Client: The target is a DUF6883 domain-containing protein from Sphingomonas: MARLSGGRLISEAKVTDYLLNPAHAVGRSKAAFFERFGFSVDRPVELLEALLAHPEANAVVDVAESAYGIKSVVQCRLDTPDGRNPCVRSVWFLETGSRLQRLVTAYPFQGG

The starting binder is an antibody Fv: VH: QVQLQQSGPELVRPGASVKMSCKASGYTSLFGGMHWVKQRPGQALEWIGMIIIYSGTATLNQKFRGKATLNVDKSSNTAYMQLSSLTSEDSAVYYCARPEGYNEYWGQGTTLTVSS VL: DIQMTQSPASLSASVGETVTITCRASENIGKLLTWYQQKQGKSPQLLVYNANKLAEGVPSRFSGSGSGTQFSLKINSLQPEDFGGYFCQHRKGSLYTFGGGTKLEVK

In silico complex, binder last:
Amino acid sequence: MARLSGGRLISEAKVTDYLLNPAHAVGRSKAAFFERFGFSVDRPVELLEALLAHPEANAVVDVAESAYGIKSVVQCRLDTPDGRNPCVRSVWFLETGSRLQRLVTAYPFQGG
Amino acid sequence: QVQLQQSGPELVRPGASVKMSCKASGYTSLFGGMHWVKQRPGQALEWIGMIIIYSGTATLNQKFRGKATLNVDKSSNTAYMQLSSLTSEDSAVYYCARPEGYNEYWGQGTTLTVSS
Amino acid sequence: DIQMTQSPASLSASVGETVTITCRASENIGKLLTWYQQKQGKSPQLLVYNANKLAEGVPSRFSGSGSGTQFSLKINSLQPEDFGGYFCQHRKGSLYTFGGGTKLEVK
Repeated sequence: MARLSGGRLISEAKVTDYLLNPAHAVGRSKAAFFERFGFSVDRPVELLEALLAHPEANAVVDVAESAYGIKSVVQCRLDTPDGRNPCVRSVWFLETGSRLQRLVTAYPFQGG
Repeated sequence: QVQLQQSGPELVRPGASVKMSCKASGYTSLFGGMHWVKQRPGQALEWIGMIIIYSGTATLNQKFRGKATLNVDKSSNTAYMQLSSLTSEDSAVYYCARPEGYNEYWGQGTTLTVSS
Repeated sequence: DIQMTQSPASLSASVGETVTITCRASENIGKLLTWYQQKQGKSPQLLVYNANKLAEGVPSRFSGSGSGTQFSLKINSLQPEDFGGYFCQHRKGSLYTFGGGTKLEVK
């Protein structure tokens, strides 16, 4: 499987308001997961940099194309502060006309 | 360069309240947390709590619930801690600390003396 | 509540010696342990984060190790500027407790 190519962008707000926000309606279970592995909203750079590095160390496992852009899923191991390095999927979107992959979400993956 | 500047020393009477501040400058960010730490003379560091700068959400050590209240003013990049119902046990140096990247910056400390 | 037991409470050593300070957590905290140095009359400074990672600007004579419940800070070839206070802190969950501290004094 190929690796995600091109530049990548993650806003700090995606980390603090969604992925590490226990009050977010959609993201609160993700916040609980990341906190269990040692990430914390008081130190958002740790999750931001771990997610930026995730596509460099892991392959794309799924691609979906649409008129609006290309969604790519990267899997597996995420470097975590506690060292357990769980399997995570990060989802990236390359909007039509853009040169930058934007992080959409990240969540735990258990191979089933 | 990130700097945390804390408000000056306080001398107060038992039963009063005090509000101290911690202003961040330099590499200013609206993200991350501001931590507060107590240290009585010659004693260990004691974690009071933290406040998430962007959301204003605070988490306190159980020991300081009802004693400490944390607030933040994002527009001035300043965190505040109020201590209430002061006793001599509250006499200490109080530090603020803020993670920035993989570093952590500490203020110079605010000395509180509670004296009758 | 996770309790941190730091030892020794005080330690005397000479310049050039190697010393080790330990912290024990009351439950498994993975690698979520931080070490601070505090010189007399000064604010604490970050030394090691996530058990074994040196903060920026910290000399390589410092090293942290451990995971789970047992952690150590090692200082090789002590320098005059290394004398002072040392504290560990766990960062598991939403409560961050310090150990009781170690005072490192010149012999």

Where do they meet?

Consultant: Every structure and outcome here is predicted, with no binding measurements involved. H: and L: mark the binder's heavy and light chains, target residues have no prefix, and each chain is numbered sequentially.

The site is rich in acidic residues. The target's loop residue Asp42 hydrogen-bonds with H:His35, L:Tyr96 and the backbone of H:Gly33. CDR-H1 meets the helix bearing Glu12 and Thr16, CDR-H3 the helix bearing Glu46 and Glu49, and CDR-L1 the loop around Asp82.

Client: The first trial is H:G101S, at a CDR-H3 glycine that grazes Val45. What happens?

Consultant: Predicted binding is far weaker, and no reliable pose emerges. The loop may need glycine's flexibility or small size.

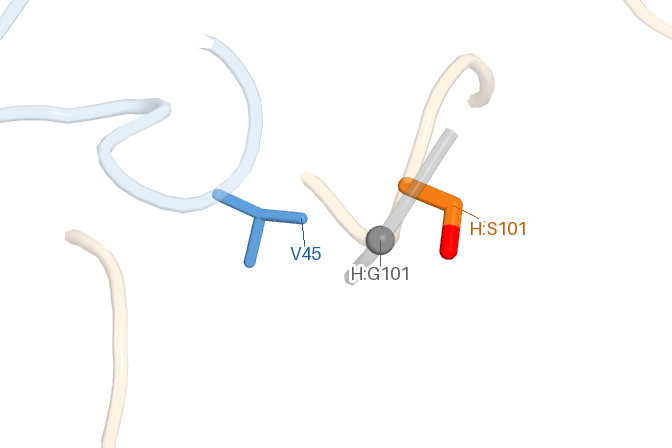
H:G101S beside target Val45, with the old side chain gray, the new one orange and target residues blue. Here and below, any dashes link polar atoms that lie close in one sampled model; some don't hold up in repeat predictions, and the text doesn't count them.

Client: And H:G32K? This CDR-H1 glycine lightly touches Val41, Asp42 and Pro44.

Consultant: The modelled interface deteriorates sharply, leaving the binder's placement uncertain. Lysine might suit an acidic surface, but there is probably too little room here.

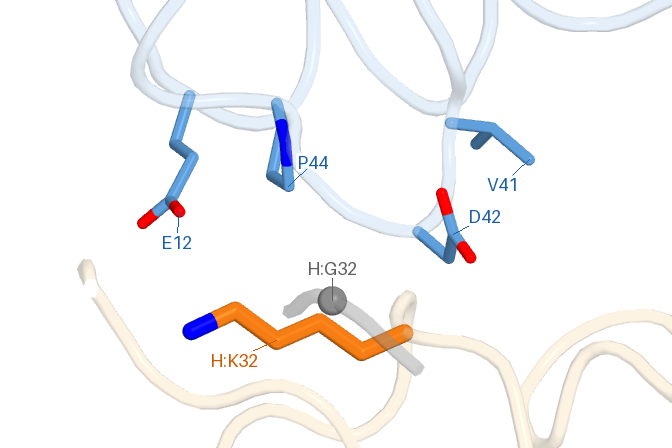
H:G32K with target Glu12, Val41, Asp42 and Pro44.

Client: What about L:L32Q, where the CDR-L1 leucine rests against Gly38, Pro81 and Asp82?

Consultant: The modelled interaction gets much weaker, with no dependable pose. A polar amide is probably a poor replacement for leucine against glycine and proline surfaces.

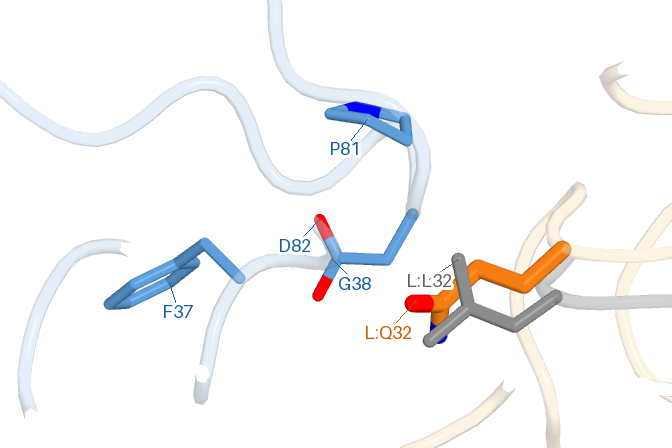
L:L32Q with target Phe37, Gly38, Pro81 and Asp82.

Client: Next comes H:G33N/H:Y54R/H:P99Q. The glycine bonds to Asp42's backbone, the CDR-H2 tyrosine lies against Asp17, and the CDR-H3 proline against Arg43.

Consultant: Together they make predicted binding far weaker. No trustworthy pose remains, and this trial cannot apportion the loss among them.

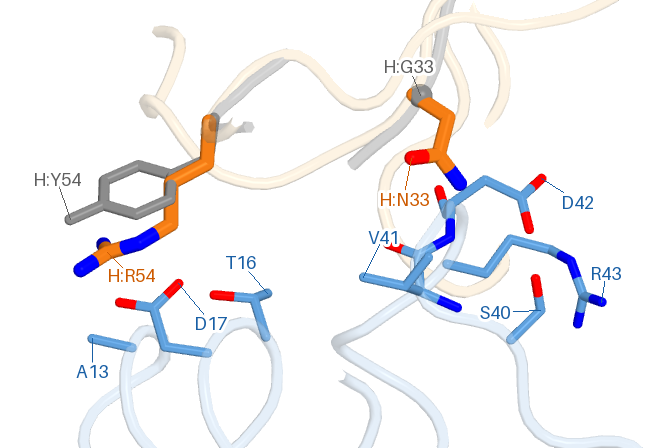
H:Y54R and H:G33N laid onto the baseline pose, near target Thr16, Asp17, Val41 and Asp42.

Client: How does H:Y102P fare? This CDR-H3 tyrosine lies across Glu46 and Glu49, hydrogen-bonding to the latter.

Consultant: There is a large deterioration in the modelled interface, and the pose becomes uncertain. Proline removes the aromatic surface and constrains the backbone, and either could be responsible.

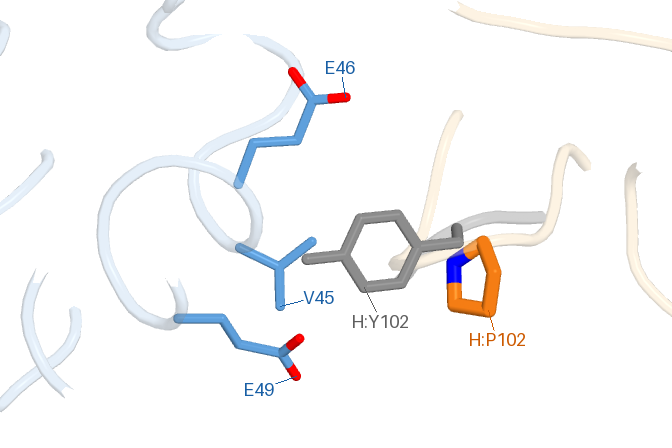
H:Y102P laid onto the baseline pose, beside target Val45, Glu46 and Glu49.

Client: In CDR-H2, H:I52S replaces an isoleucine nestled against Val41 and Asp42. What follows?

Consultant: Predicted binding is weaker. The serine makes no lasting contact and L:Tyr96 loses its hydrogen bond to Asp42, although H:Tyr102 gains contact with Val45 and a backbone hydrogen bond to Arg43. Isoleucine's nonpolar bulk likely helps seat the Asp42 loop.

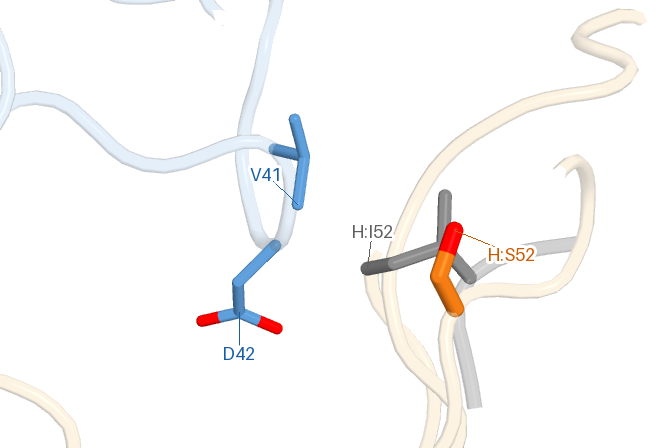
H:I52S with target Val41 and Asp42.

Client: And H:F31A, whose CDR-H1 phenylalanine covers Glu12, Ala13 and Thr16?

Consultant: That gives a much weaker modelled interaction, without a reliable pose. A methyl group is probably too small to maintain packing against this helix.

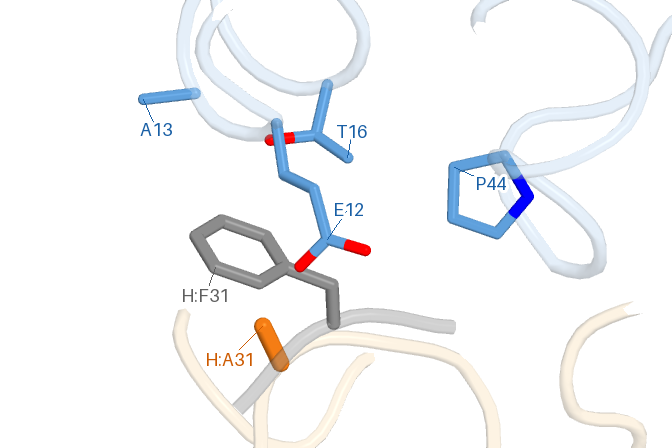
H:F31A laid onto the baseline pose, with target Glu12, Ala13, Thr16 and Pro44.

Client: H:F31G/H:G33N/L:L32V changes that phenylalanine, the glycine bonded to Asp42, and the leucine against Gly38, Pro81 and Asp82. What is the result?

Consultant: The modelled interface deteriorates badly, and the binder cannot be placed with confidence. Lost packing and crowding near Asp42 are both plausible, but the effects are entangled.

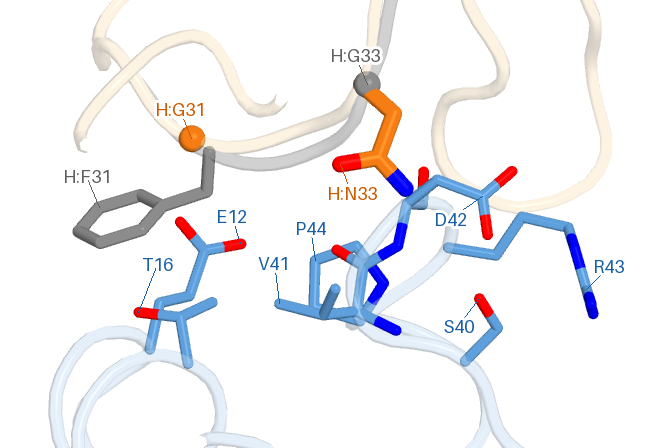
H:F31G and H:G33N laid onto the baseline pose, near target Glu12, Thr16, Asp42 and Pro44.

Client: Then there is H:Y102G/L:R91F/L:Y96F. H:Tyr102 contacts Glu46 and Glu49. In CDR-L3, L:Arg91 sits near the similarly charged Arg43, while L:Tyr96 touches and hydrogen-bonds to Asp42.

Consultant: Binding is predicted to be far weaker, with no convincing pose. Any relief of charge repulsion may be outweighed by losing the H:Tyr102 ring or the L:Tyr96 hydroxyl, though no substitution is isolated.

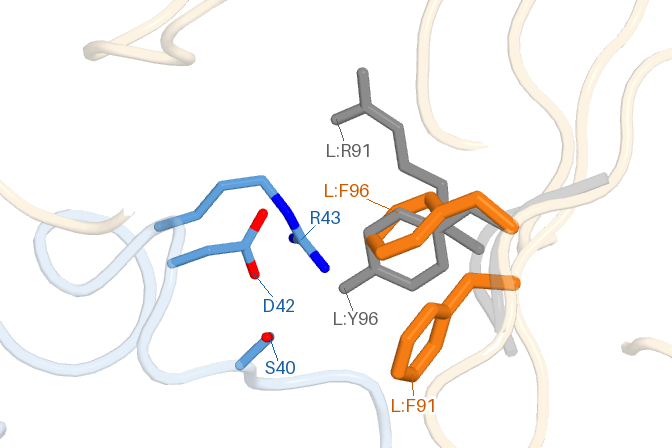
L:R91F and L:Y96F laid onto the baseline pose, with target Ser40, Asp42 and Arg43.

Client: What does H:G33N do alone, at the glycine bonded to Asp42's backbone?

Consultant: It is enough to make the modelled interaction far weaker and the pose uncertain. Such a close backbone approach probably leaves no space for asparagine, which could also account for both combinations containing it. The starting design is still the baseline.

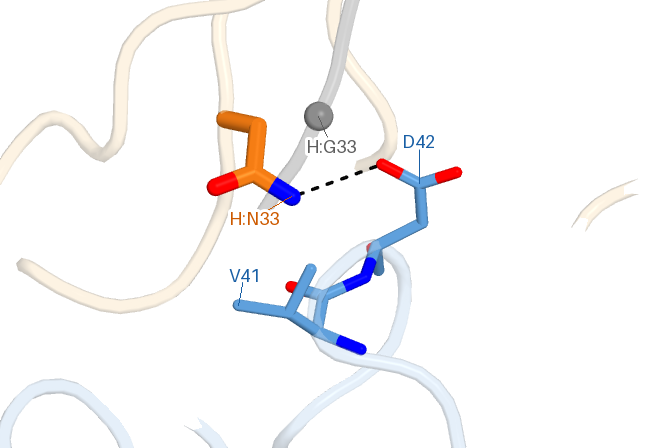
H:G33N with target Val41 and Asp42.

Client: Next is H:Y102F/L:Y49F/L:S94K. H:Tyr102 contacts Glu46 and bonds to Glu49, framework L:Tyr49 brushes Glu46, and L:Ser94 in CDR-L3 has no consistent contact.

Consultant: Predicted binding is stronger, and all three enter the baseline. H:Phe102 still lies on Glu46 and Glu49 without the hydrogen bond, suggesting that the ring matters more than the hydroxyl. L:Phe49 still brushes Glu46, L:Lys94 just reaches the oppositely charged Glu35, and L:Lys31 gains a backbone-to-backbone hydrogen bond with Asp82. No single substitution can take the credit.

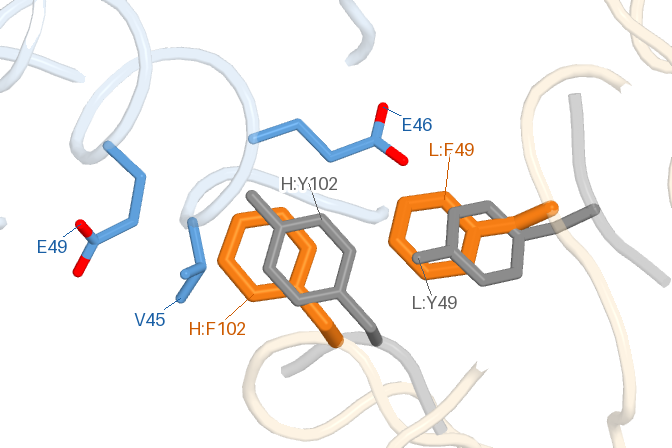
H:Y102F and L:Y49F with target Val45, Glu46 and Glu49.

Client: What about H:Y54S? In this baseline, the tyrosine only skims Asp17.

Consultant: The modelled interface improves, so the substitution is carried forward. Serine lightly touches Thr16 and Asp17. Those contacts hardly explain the gain, though a small polar residue may fit more easily than a little-used ring.

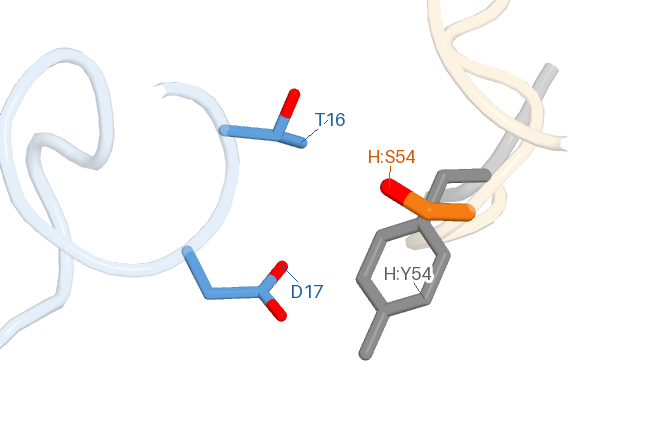
H:Y54S with target Thr16 and Asp17.

Client: H:F31V returns to the phenylalanine on Glu12, Ala13 and Thr16. How does it compare?

Consultant: Predicted binding is about the same, and the baseline keeps phenylalanine. Valine sits against Thr16 and Pro44, so, unlike alanine, it seems large enough to find alternative packing.

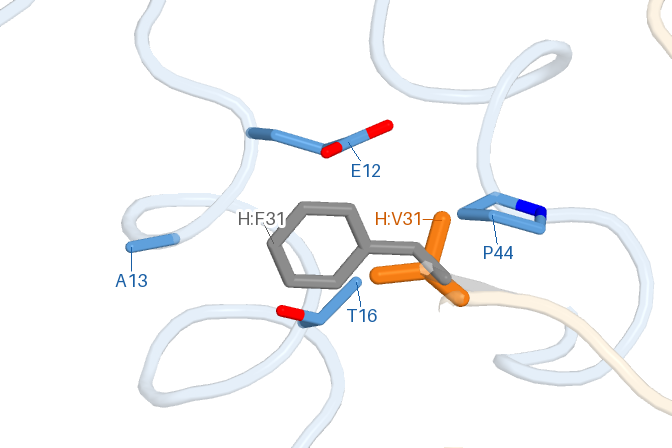
H:F31V with target Glu12, Ala13, Thr16 and Pro44.

Client: And H:M50I, at the CDR-H2 methionine lying against Asp42?

Consultant: Here the modelled interaction gets weaker. Isoleucine also lies against Asp42, so the contacts do not explain the loss. Methionine's flexible, unbranched chain may simply fit better.

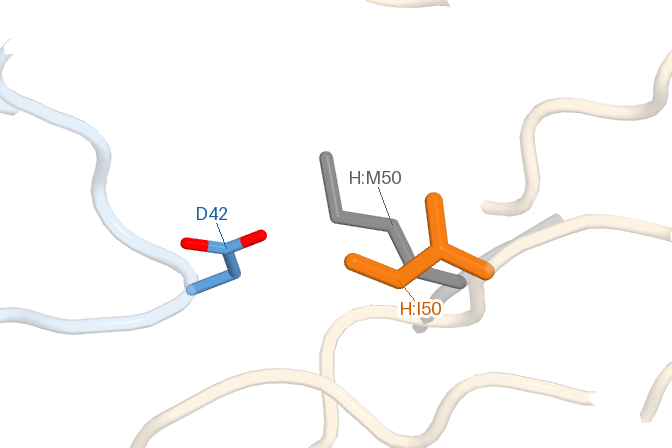
H:M50I with target Asp42.

Client: What happens with H:G101L, at the glycine that grazes Val45?

Consultant: The predicted binding becomes much weaker. Leucine reaches Val45, Glu46 and Glu49, but H:Phe102 loses both glutamates, and H:Phe31 trades Ala13 for Pro44. Since serine also fares poorly, glycine probably permits the loop shape that positions the neighbouring ring.

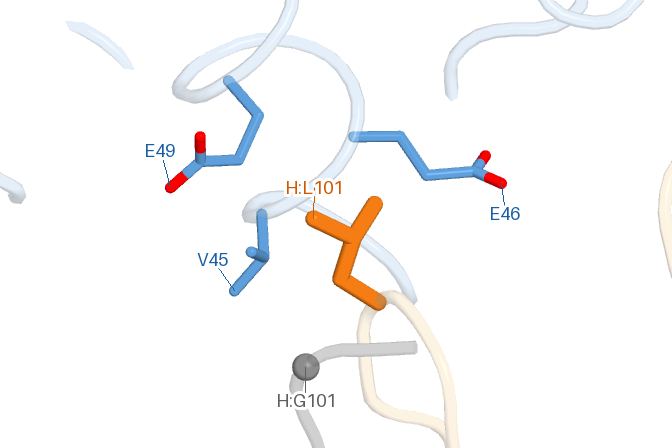
H:G101L with target Val45, Glu46 and Glu49.

Client: What happens with L:G30Y, at a CDR-L1 glycine that grazes Asp82?

Consultant: The modelled interaction gets stronger, and tyrosine joins the baseline. It rests against Asp82 and Arg84 and hydrogen-bonds to Arg84. This position apparently has room for a large side chain that extends the interface.

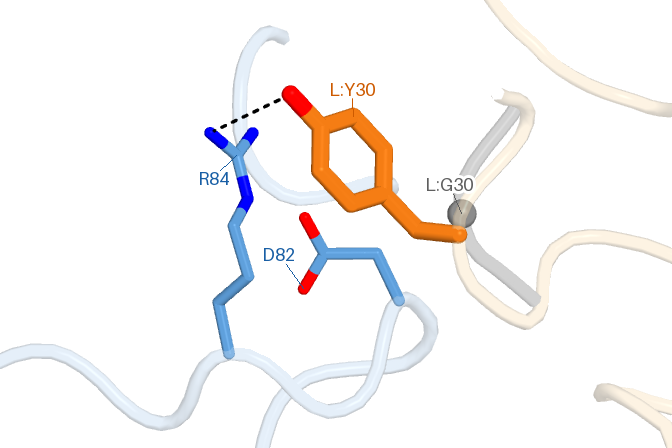
L:G30Y with target Asp82 and Arg84.

Client: Which design is best overall?

Consultant: It carries H:Y54S/H:Y102F/L:G30Y/L:Y49F/L:S94K: VH: QVQLQQSGPELVRPGASVKMSCKASGYTSLFGGMHWVKQRPGQALEWIGMIIISSGTATLNQKFRGKATLNVDKSSNTAYMQLSSLTSEDSAVYYCARPEGFNEYWGQGTTLTVSS VL: DIQMTQSPASLSASVGETVTITCRASENIYKLLTWYQQKQGKSPQLLVFNANKLAEGVPSRFSGSGSGTQFSLKINSLQPEDFGGYFCQHRKGKLYTFGGGTKLEVK

Its predicted binding is far stronger than the starting design's, and its interface is confidently modelled. In this complex, L:Lys94 forms a salt bridge with Glu35, H:Ser29 hydrogen-bonds to Glu12, and L:Tyr96 bonds to both Asp42 and Arg43.

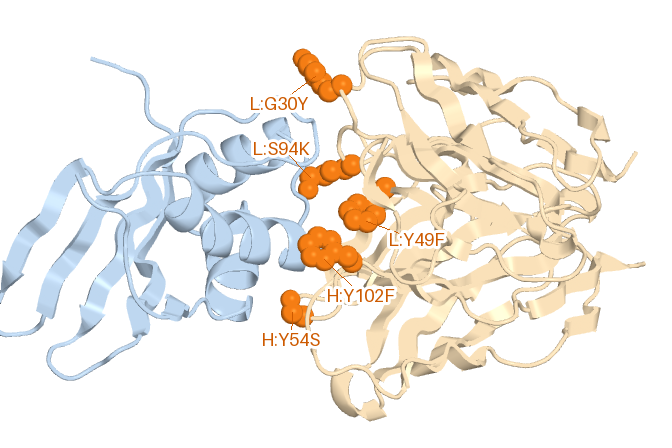
The whole final complex, with the target pale blue, the binder pale orange and side chains that differ from the start as orange spheres.

Client: So what does this target want from a binder?

Consultant: The predictions favor a close fit around Asp42, with hydrogen bonds from H:Gly33, H:His35 and L:Tyr96 and nonpolar support from H:Met50 and H:Ile52. Despite the site's acidity, they favor hydrophobic packing around that centre: phenylalanine or valine at H:31, an aromatic ring at H:102, and leucine at L:32. At the edges, they favor tyrosine at L:30 and a small serine at H:54. Lysine at L:94 complements Glu35, though its separate contribution is unknown.

They argue against adding side chains at H:Gly32, H:Gly33 or H:Gly101, shrinking H:31 to alanine, putting proline at H:102 or isoleucine at H:50, and making H:52 or L:32 polar.